Mutations in a minibinder against cytokinin riboside 5'-monophosphate phosphoribohydrolase

The target is cytokinin riboside 5'-monophosphate phosphoribohydrolase from Alphaproteobacteria.

Target sequence: MKISNVCVYCGSSNGNEPAYVEAGQEFGRILARSGVGLVYGGGGVGVMGAIARSVMAEGGRVTGIIPDFLSTKEVQLKEVTELIVTDSMHTRKWTMFERSDAFVALPGGVGTLEEVIEMMTWAQLGRHKCPIVFLNLNGFWDPLIALLDHMIKSGFARSNIRSIYSVVDKVGDILPRIEAAI

Starting binder, 71 residues: VEIVHGSYSAEEQEKARAKRQRFIQELKEALDSGDEEVDYEDAAEMLRYFGGDPEIRAKAKRRMREIEERQ

Predicted starting complex, target first:
Amino acid sequence: MKISNVCVYCGSSNGNEPAYVEAGQEFGRILARSGVGLVYGGGGVGVMGAIARSVMAEGGRVTGIIPDFLSTKEVQLKEVTELIVTDSMHTRKWTMFERSDAFVALPGGVGTLEEVIEMMTWAQLGRHKCPIVFLNLNGFWDPLIALLDHMIKSGFARSNIRSIYSVVDKVGDILPRIEAAI
Amino acid sequence: VEIVHGSYSAEEQEKARAKRQRFIQELKEALDSGDEEVDYEDAAEMLRYFGGDPEIRAKAKRRMREIEERQ
Repeated sequence: MKISNVCVYCGSSNGNEPAYVEAGQEFGRILARSGVGLVYGGGGVGVMGAIARSVMAEGGRVTGIIPDFLSTKEVQLKEVTELIVTDSMHTRKWTMFERSDAFVALPGGVGTLEEVIEMMTWAQLGRHKCPIVFLNLNGFWDPLIALLDHMIKSGFARSNIRSIYSVVDKVGDILPRIEAAI
Repeated sequence: VEIVHGSYSAEEQEKARAKRQRFIQELKEALDSGDEEVDYEDAAEMLRYFGGDPEIRAKAKRRMREIEERQ
């Protein structure tokens, strides 16, 4: 099985401990050494910047996708292998989907959460088969998993939502989990 | 979409376009498939996210009406 590109959602800050940035850096090295391209939001700070720089330092491919209304306000990582500017957030989401074979959520904030939840919704509605994997670094995503279980128990989410995503605890398990699911 | 630098080959563009078209087609087929695959909330979400496509918009609205009329 061959994966060409993986879309990563992650924080635009470093978080409150070095493990978050270190995980982004490690995954960046793994992507590059595996010949898998990174697709991401185009930012140059936080975990987001760390993973992009790590991929490029190892000679890997990075595609940054940023909407035109943010291209002059946000610190872009200009040295990415490919930079795509889209005319809207709608087009950006489609472009990220179209360019990727799988989706990975590293630790991050509400923007990270919004992005990964939307892709899970697309999987339920349109039945795309692209793997969606959470890196549950030191239990970071445990509150979300608990909330999803609560929604199912409360009758607001169908139990098949659990089949749409996978959870791994270690960075080194991300690509193997994607490969097993394709 | 504007590629500021790098390249996005004709082959990669066609692959991306085909993936989007297949996804849109899956939505249309799901909306045509009957009750046990698409409930009211699913149809409403499809309308919300993908109602820019006129066929999805019409199918989603029809599906929602059909479910309402059975209640």

All structures and binding effects described here are computed predictions, not measurements.

1. H5Q, Q13E, A30I and E45L together raise predicted affinity over the starting binder. On the binder's strand, Q5 keeps the histidine's hydrogen bonds to the backbone of target K78, V80 and L83. In the first helix, I30 reaches target G126 and R127, which alanine did not, while position 13 has no lasting contact before or after. L45, in the second helix, lies against target L125 as the glutamate did. Binder E37 loses its salt bridge to target R127. Added nonpolar packing may explain the gain, but no single mutation can be credited. This design becomes the incumbent.

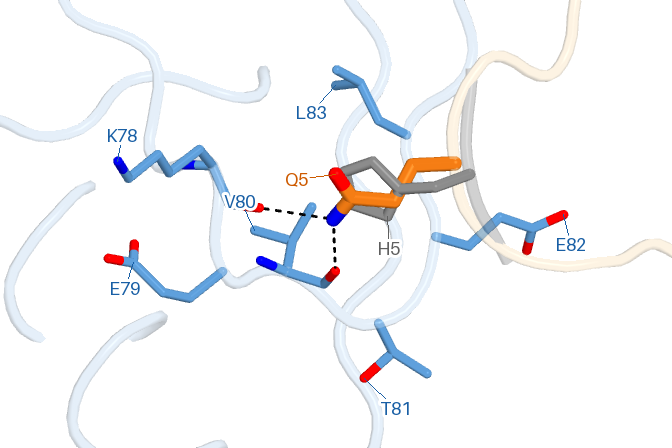
H5Q beside target K78 through L83, with the old side chain gray, the new one orange and target residues blue. In every panel, a dashed line is a polar contact in that particular model; the description keeps to bonds found in a majority of the models.

2. A16K, in the first helix, is predicted to weaken binding. The alanine rests against target E98. The lysine also reaches target R99, bringing two positive charges close together, a likely cost. A16 stays.

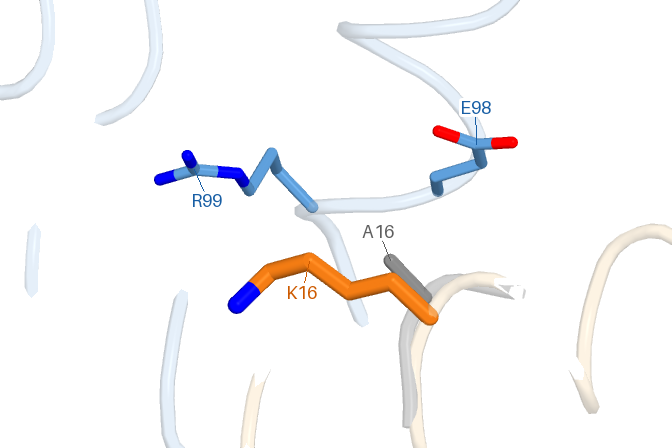
A16K with target E98 and R99.

3. With L27V, predicted affinity rises. The leucine sits against target L125 and G126, whereas the valine only grazes them, and binder F50 gains contact with L125. The smaller side chain may let its neighbours settle against the target. V27 joins the incumbent.

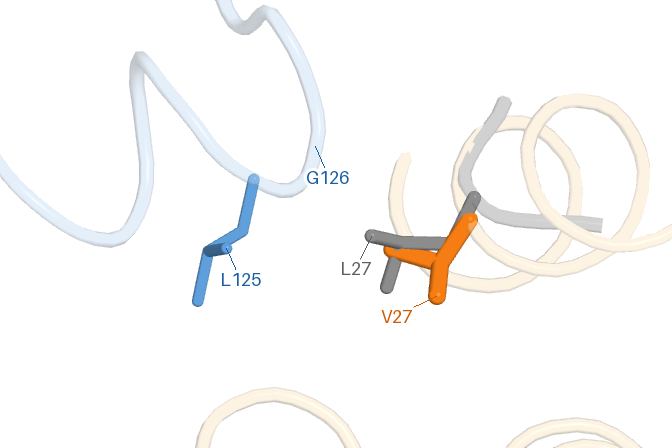
L27V with target L125 and G126.

4. Predicted affinity falls sharply with Q5N, V27A, M46I and F50H. The complex cannot be modelled reliably, so the new contacts are unknown. In the incumbent, Q5 hydrogen-bonds to the target backbone, M46 touches target L125, and F50 lies against target W94, W122 and L125. A more polar ring could suit that hydrophobic patch poorly, but the mutations cannot be separated. All are dropped.

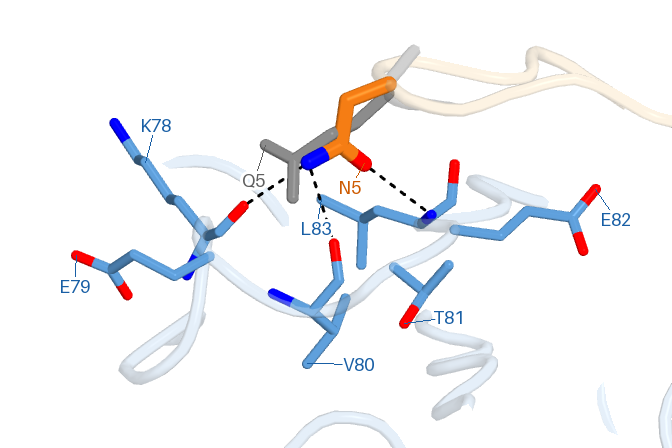
Q5N with target K78 through L83.

5. The combination S7R, Y8D, V27S and M46D is predicted to weaken binding greatly, and its placement on the target is uncertain. In the incumbent's loop after the strand, S7 brushes target E82, while Y8 lies against E82 and hydrogen-bonds to target R99. The mutations remove that ring and make the nonpolar positions 27 and 46, near target L125, polar or charged. Either could be costly, and the incumbent stands.

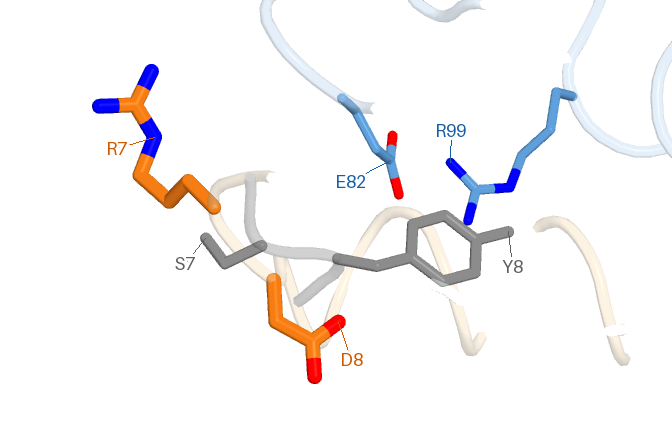
Y8D and S7R with target E82 and R99.

6. E26N leaves predicted affinity about the same. The glutamate, in the first helix, makes only glancing contact with target G126 and R127, and the asparagine hydrogen-bonds to the G126 backbone. That bond may merely replace one to water. E26 is retained.

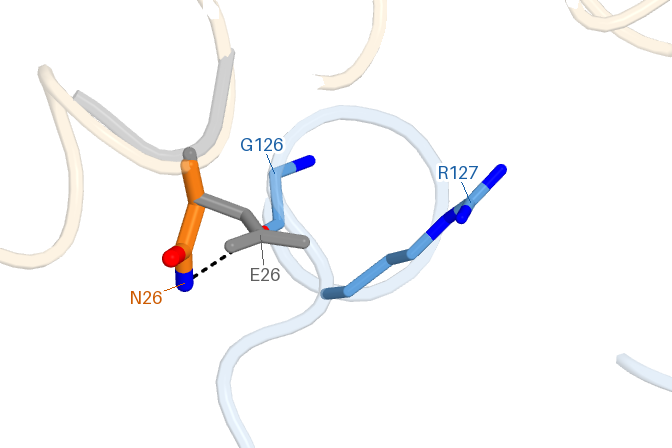
E26N with target G126 and R127.

7. For K19R, predicted affinity is lower. The lysine, in the first helix, lies along target F97 and E98 and hydrogen-bonds to the backbone of F97 and S100. Arginine keeps the packing but trades those bonds for one to the E98 backbone and a salt bridge with target D101. Lysine's compact tip seems to fit this helix end better, and K19 remains.

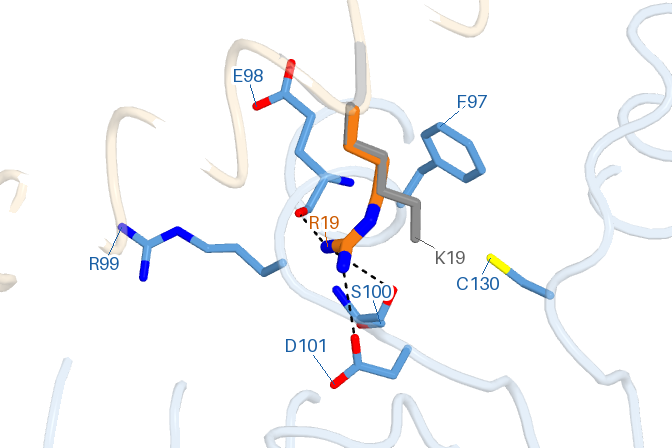
K19R with target F97, E98, S100 and D101.

8. Y8F is predicted to strengthen binding. Removing the hydroxyl costs the hydrogen bond to target R99, but the ring still lies against target E82 and R99 and now meets I84 too. Binder E12, E13 and K15 gain salt bridges to target R61, R99 and D101, respectively. The less polar ring may seat the start of the first helix more snugly. F8 is carried forward.

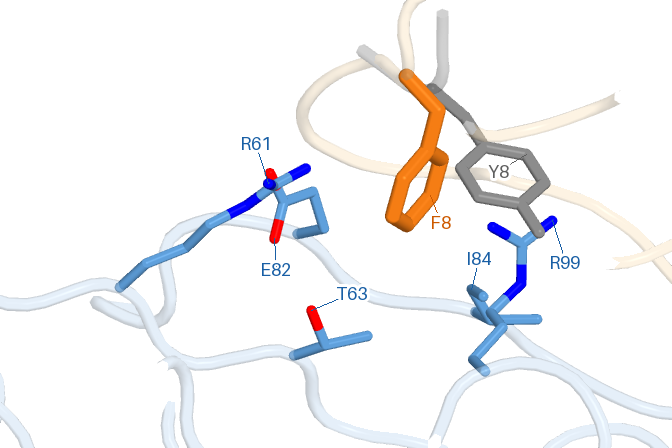
Y8F with target R61, E82, I84 and R99.

9. R20I lowers predicted affinity by a large margin. The arginine, in the first helix, both rests on target W94 and forms a salt bridge with target E98. Isoleucine touches W94, F97 and E98 but cannot pair with the charge. Binder Q5, E12 and A16 also lose contacts, suggesting that R20 helps position this part of the binder. The incumbent keeps it.

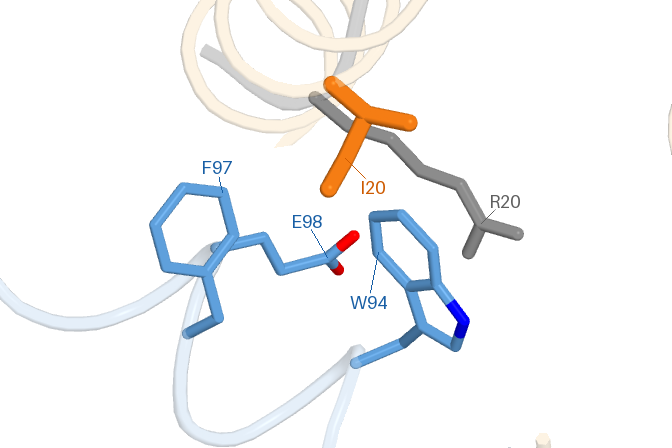
R20I with target W94, F97 and E98.

10. With V4I, Q5Y, F8Y and E13Q, predicted affinity falls. V4 has a backbone hydrogen bond to target L83 and side-chain contact with L83 and V85, whereas I4 only skims L83. Y5 still pairs with L83 but lacks the bonds to target K78 and V80. Y8 misses target I84, and the salt bridges from binder positions 12, 13 and 15 disappear. The losses are too widespread to assign to one mutation, and none is kept.

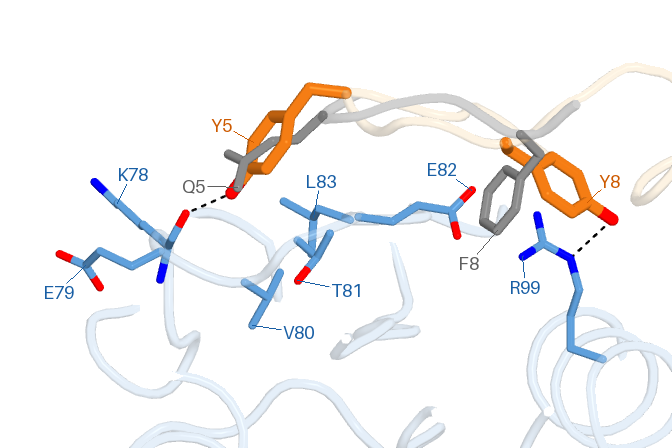
Q5Y and F8Y with target K78 through L83 and R99.

11. Predicted affinity is far lower for K19Y, and no dependable binding arrangement emerges. A rigid, neutral ring is unlikely to reproduce the lysine's bonds to the backbone of target F97 and S100. As with arginine, a bulkier group appears to be a poor substitute for the amine. K19 stays.

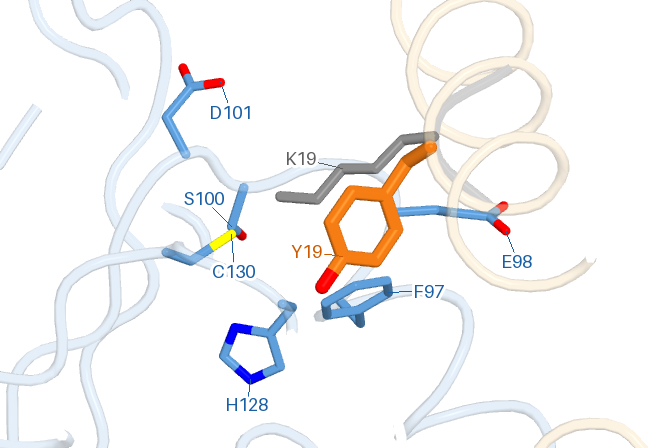
K19Y, with the variant laid onto the earlier design's pose, beside target F97, E98, S100 and D101.

12. Q5I, F23L, D42S and F50L together bring a steep fall in predicted affinity, leaving the binder's position unresolved. In the incumbent, F23 in the first helix nestles among target W94, F97, W122, G126 and H128, and F50 shares the two tryptophans. Leucines offer less surface to this aromatic patch. The design also removes the side chains that link binder D42 to target R158 and binder Q5 to the target backbone. Any of these could matter, and the set is discarded.

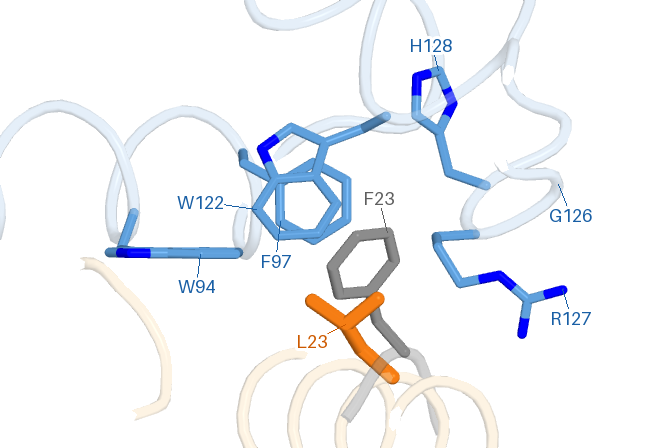
F23L with target W94, F97, W122, G126 and H128.

13. I30W is predicted to weaken binding. Isoleucine contacts target G126 and R127, while tryptophan contacts L125 and R127. The salt bridge to R127 passes from binder D35 to binder E26, so the large ring may disturb the arginine's surroundings. I30 is retained.

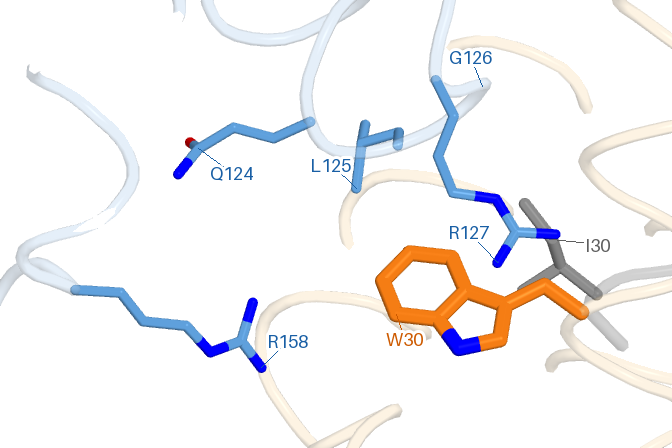
I30W with target L125, G126 and R127.

14. Predicted affinity drops with A16I. Both side chains touch target E98 and R99, but binder K15 loses its salt bridge to target D101. Since lysine also lowers predicted affinity here, size may be the shared problem, with alanine letting the helix approach more closely. A16 remains.

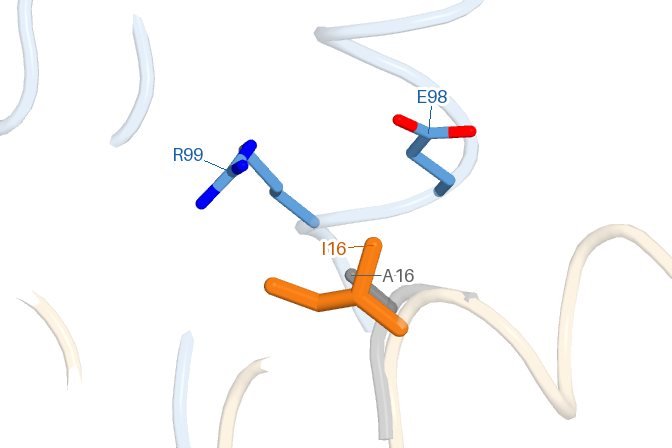
A16I with target E98 and R99.

15. V27T is predicted to weaken binding markedly, although it only swaps a methyl for a hydroxyl. Valine makes marginal contact with target G126, whereas threonine hydrogen-bonds to target R127. Binder F23 and E26 also engage R127, while F23 loses target G126 and H128 and binder I24 loses target W94. The hydroxyl seems to favor a rearrangement around R127 at the expense of the central packing. The incumbent keeps V27.

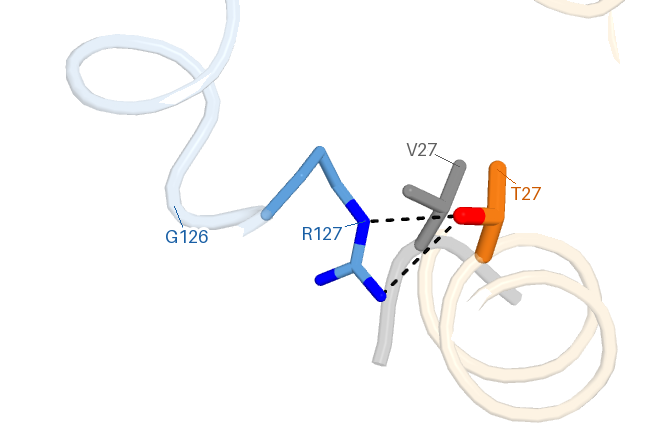
V27T with target G126 and R127.

16. For Q5W, F8A, E12A and E13S, predicted affinity is much lower. W5 preserves the strand pairing with target L83 but not the bonds to target K78 and V80. A8 loses target I84 and scarcely reaches E82 and R99. Neutral residues at 12 and 13 give up the salt bridges to target R61 and R99. These losses plausibly add up, though their shares are unknown, and the design is set aside.

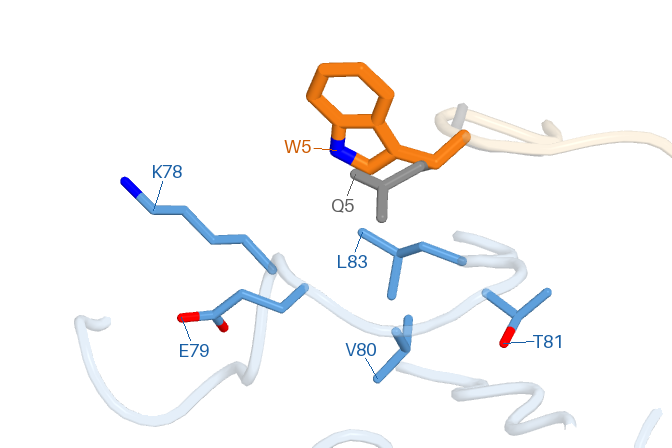
Q5W with target K78 through T81 and L83.

17. With E2A, on the binder's strand, predicted affinity falls. Either residue makes the same backbone hydrogen bond to target V85, so the local contacts do not explain the result. Farther away, binder E12 loses its salt bridge to target R61, and binder A16 loses contact with target R99. E2 is kept.

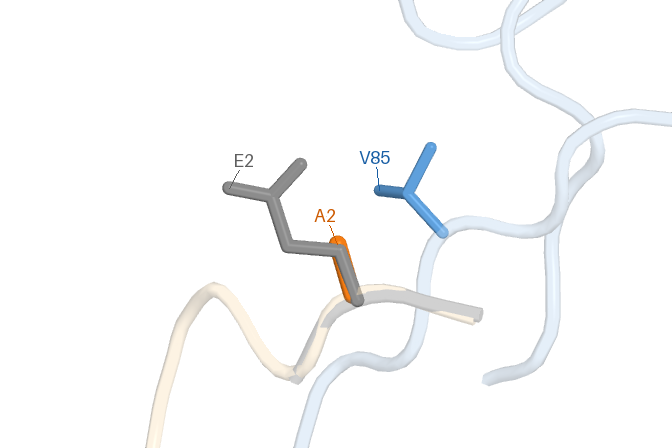
E2A with target V85.

The best design overall is design 8, which carries H5Q, Y8F, Q13E, L27V, A30I and E45L. Its predicted affinity is far higher than the starting binder's, and its interface is modelled with confidence.

Final sequence: VEIVQGSFSAEEEEKARAKRQRFIQEVKEILDSGDEEVDYEDAALMLRYFGGDPEIRAKAKRRMREIEERQ

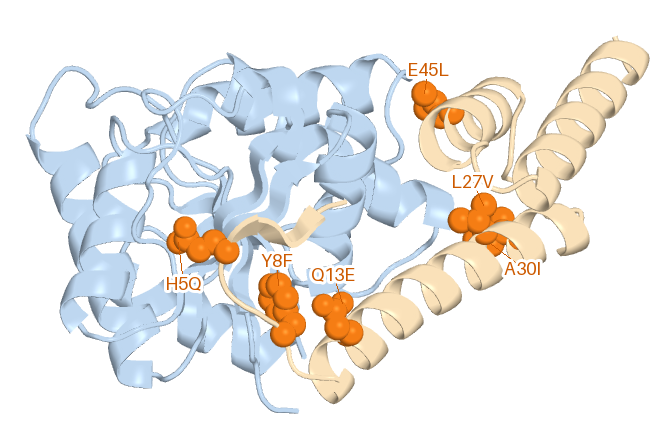
The whole final complex, with the target pale blue, the binder pale orange and side chains that differ from the start as orange spheres.

The predictions favor a binder that pairs a strand with target L83 and V85 through positions 2, 4 and 5, and covers the hydrophobic patch of target W94, F97, W122 and L125. Binder F23 and F50 supply aromatic rings to that patch, flanked by I24, L45, M46 and Y49. The preference for these residues, and for V4 and Q5, rests on modelled contacts and combined mutations, so it is tentative.

Single mutations give firmer guidance. The predictions favor a hydroxyl-free ring at binder position 8 against target I84, a small alanine at 16, lysine at 19 for the backbone of target F97 and S100, and arginine at 20 for target W94 and E98. They prefer a compact, nonpolar valine at 27, isoleucine over tryptophan at 30, and glutamate over alanine at 2. Around this core, binder E12, E13 and K15 pair with target R61, R99 and D101, binder D35 with target R127, and binder D39 and D42 with target R158.

The changes to avoid, by these predictions, are extra bulk at 16, 19 or 30, a hydroxyl at 27, and loss of the charge at 20. A new hydrogen bond or salt bridge is not enough to raise predicted affinity here, especially when it displaces existing packing or bonds to the target backbone.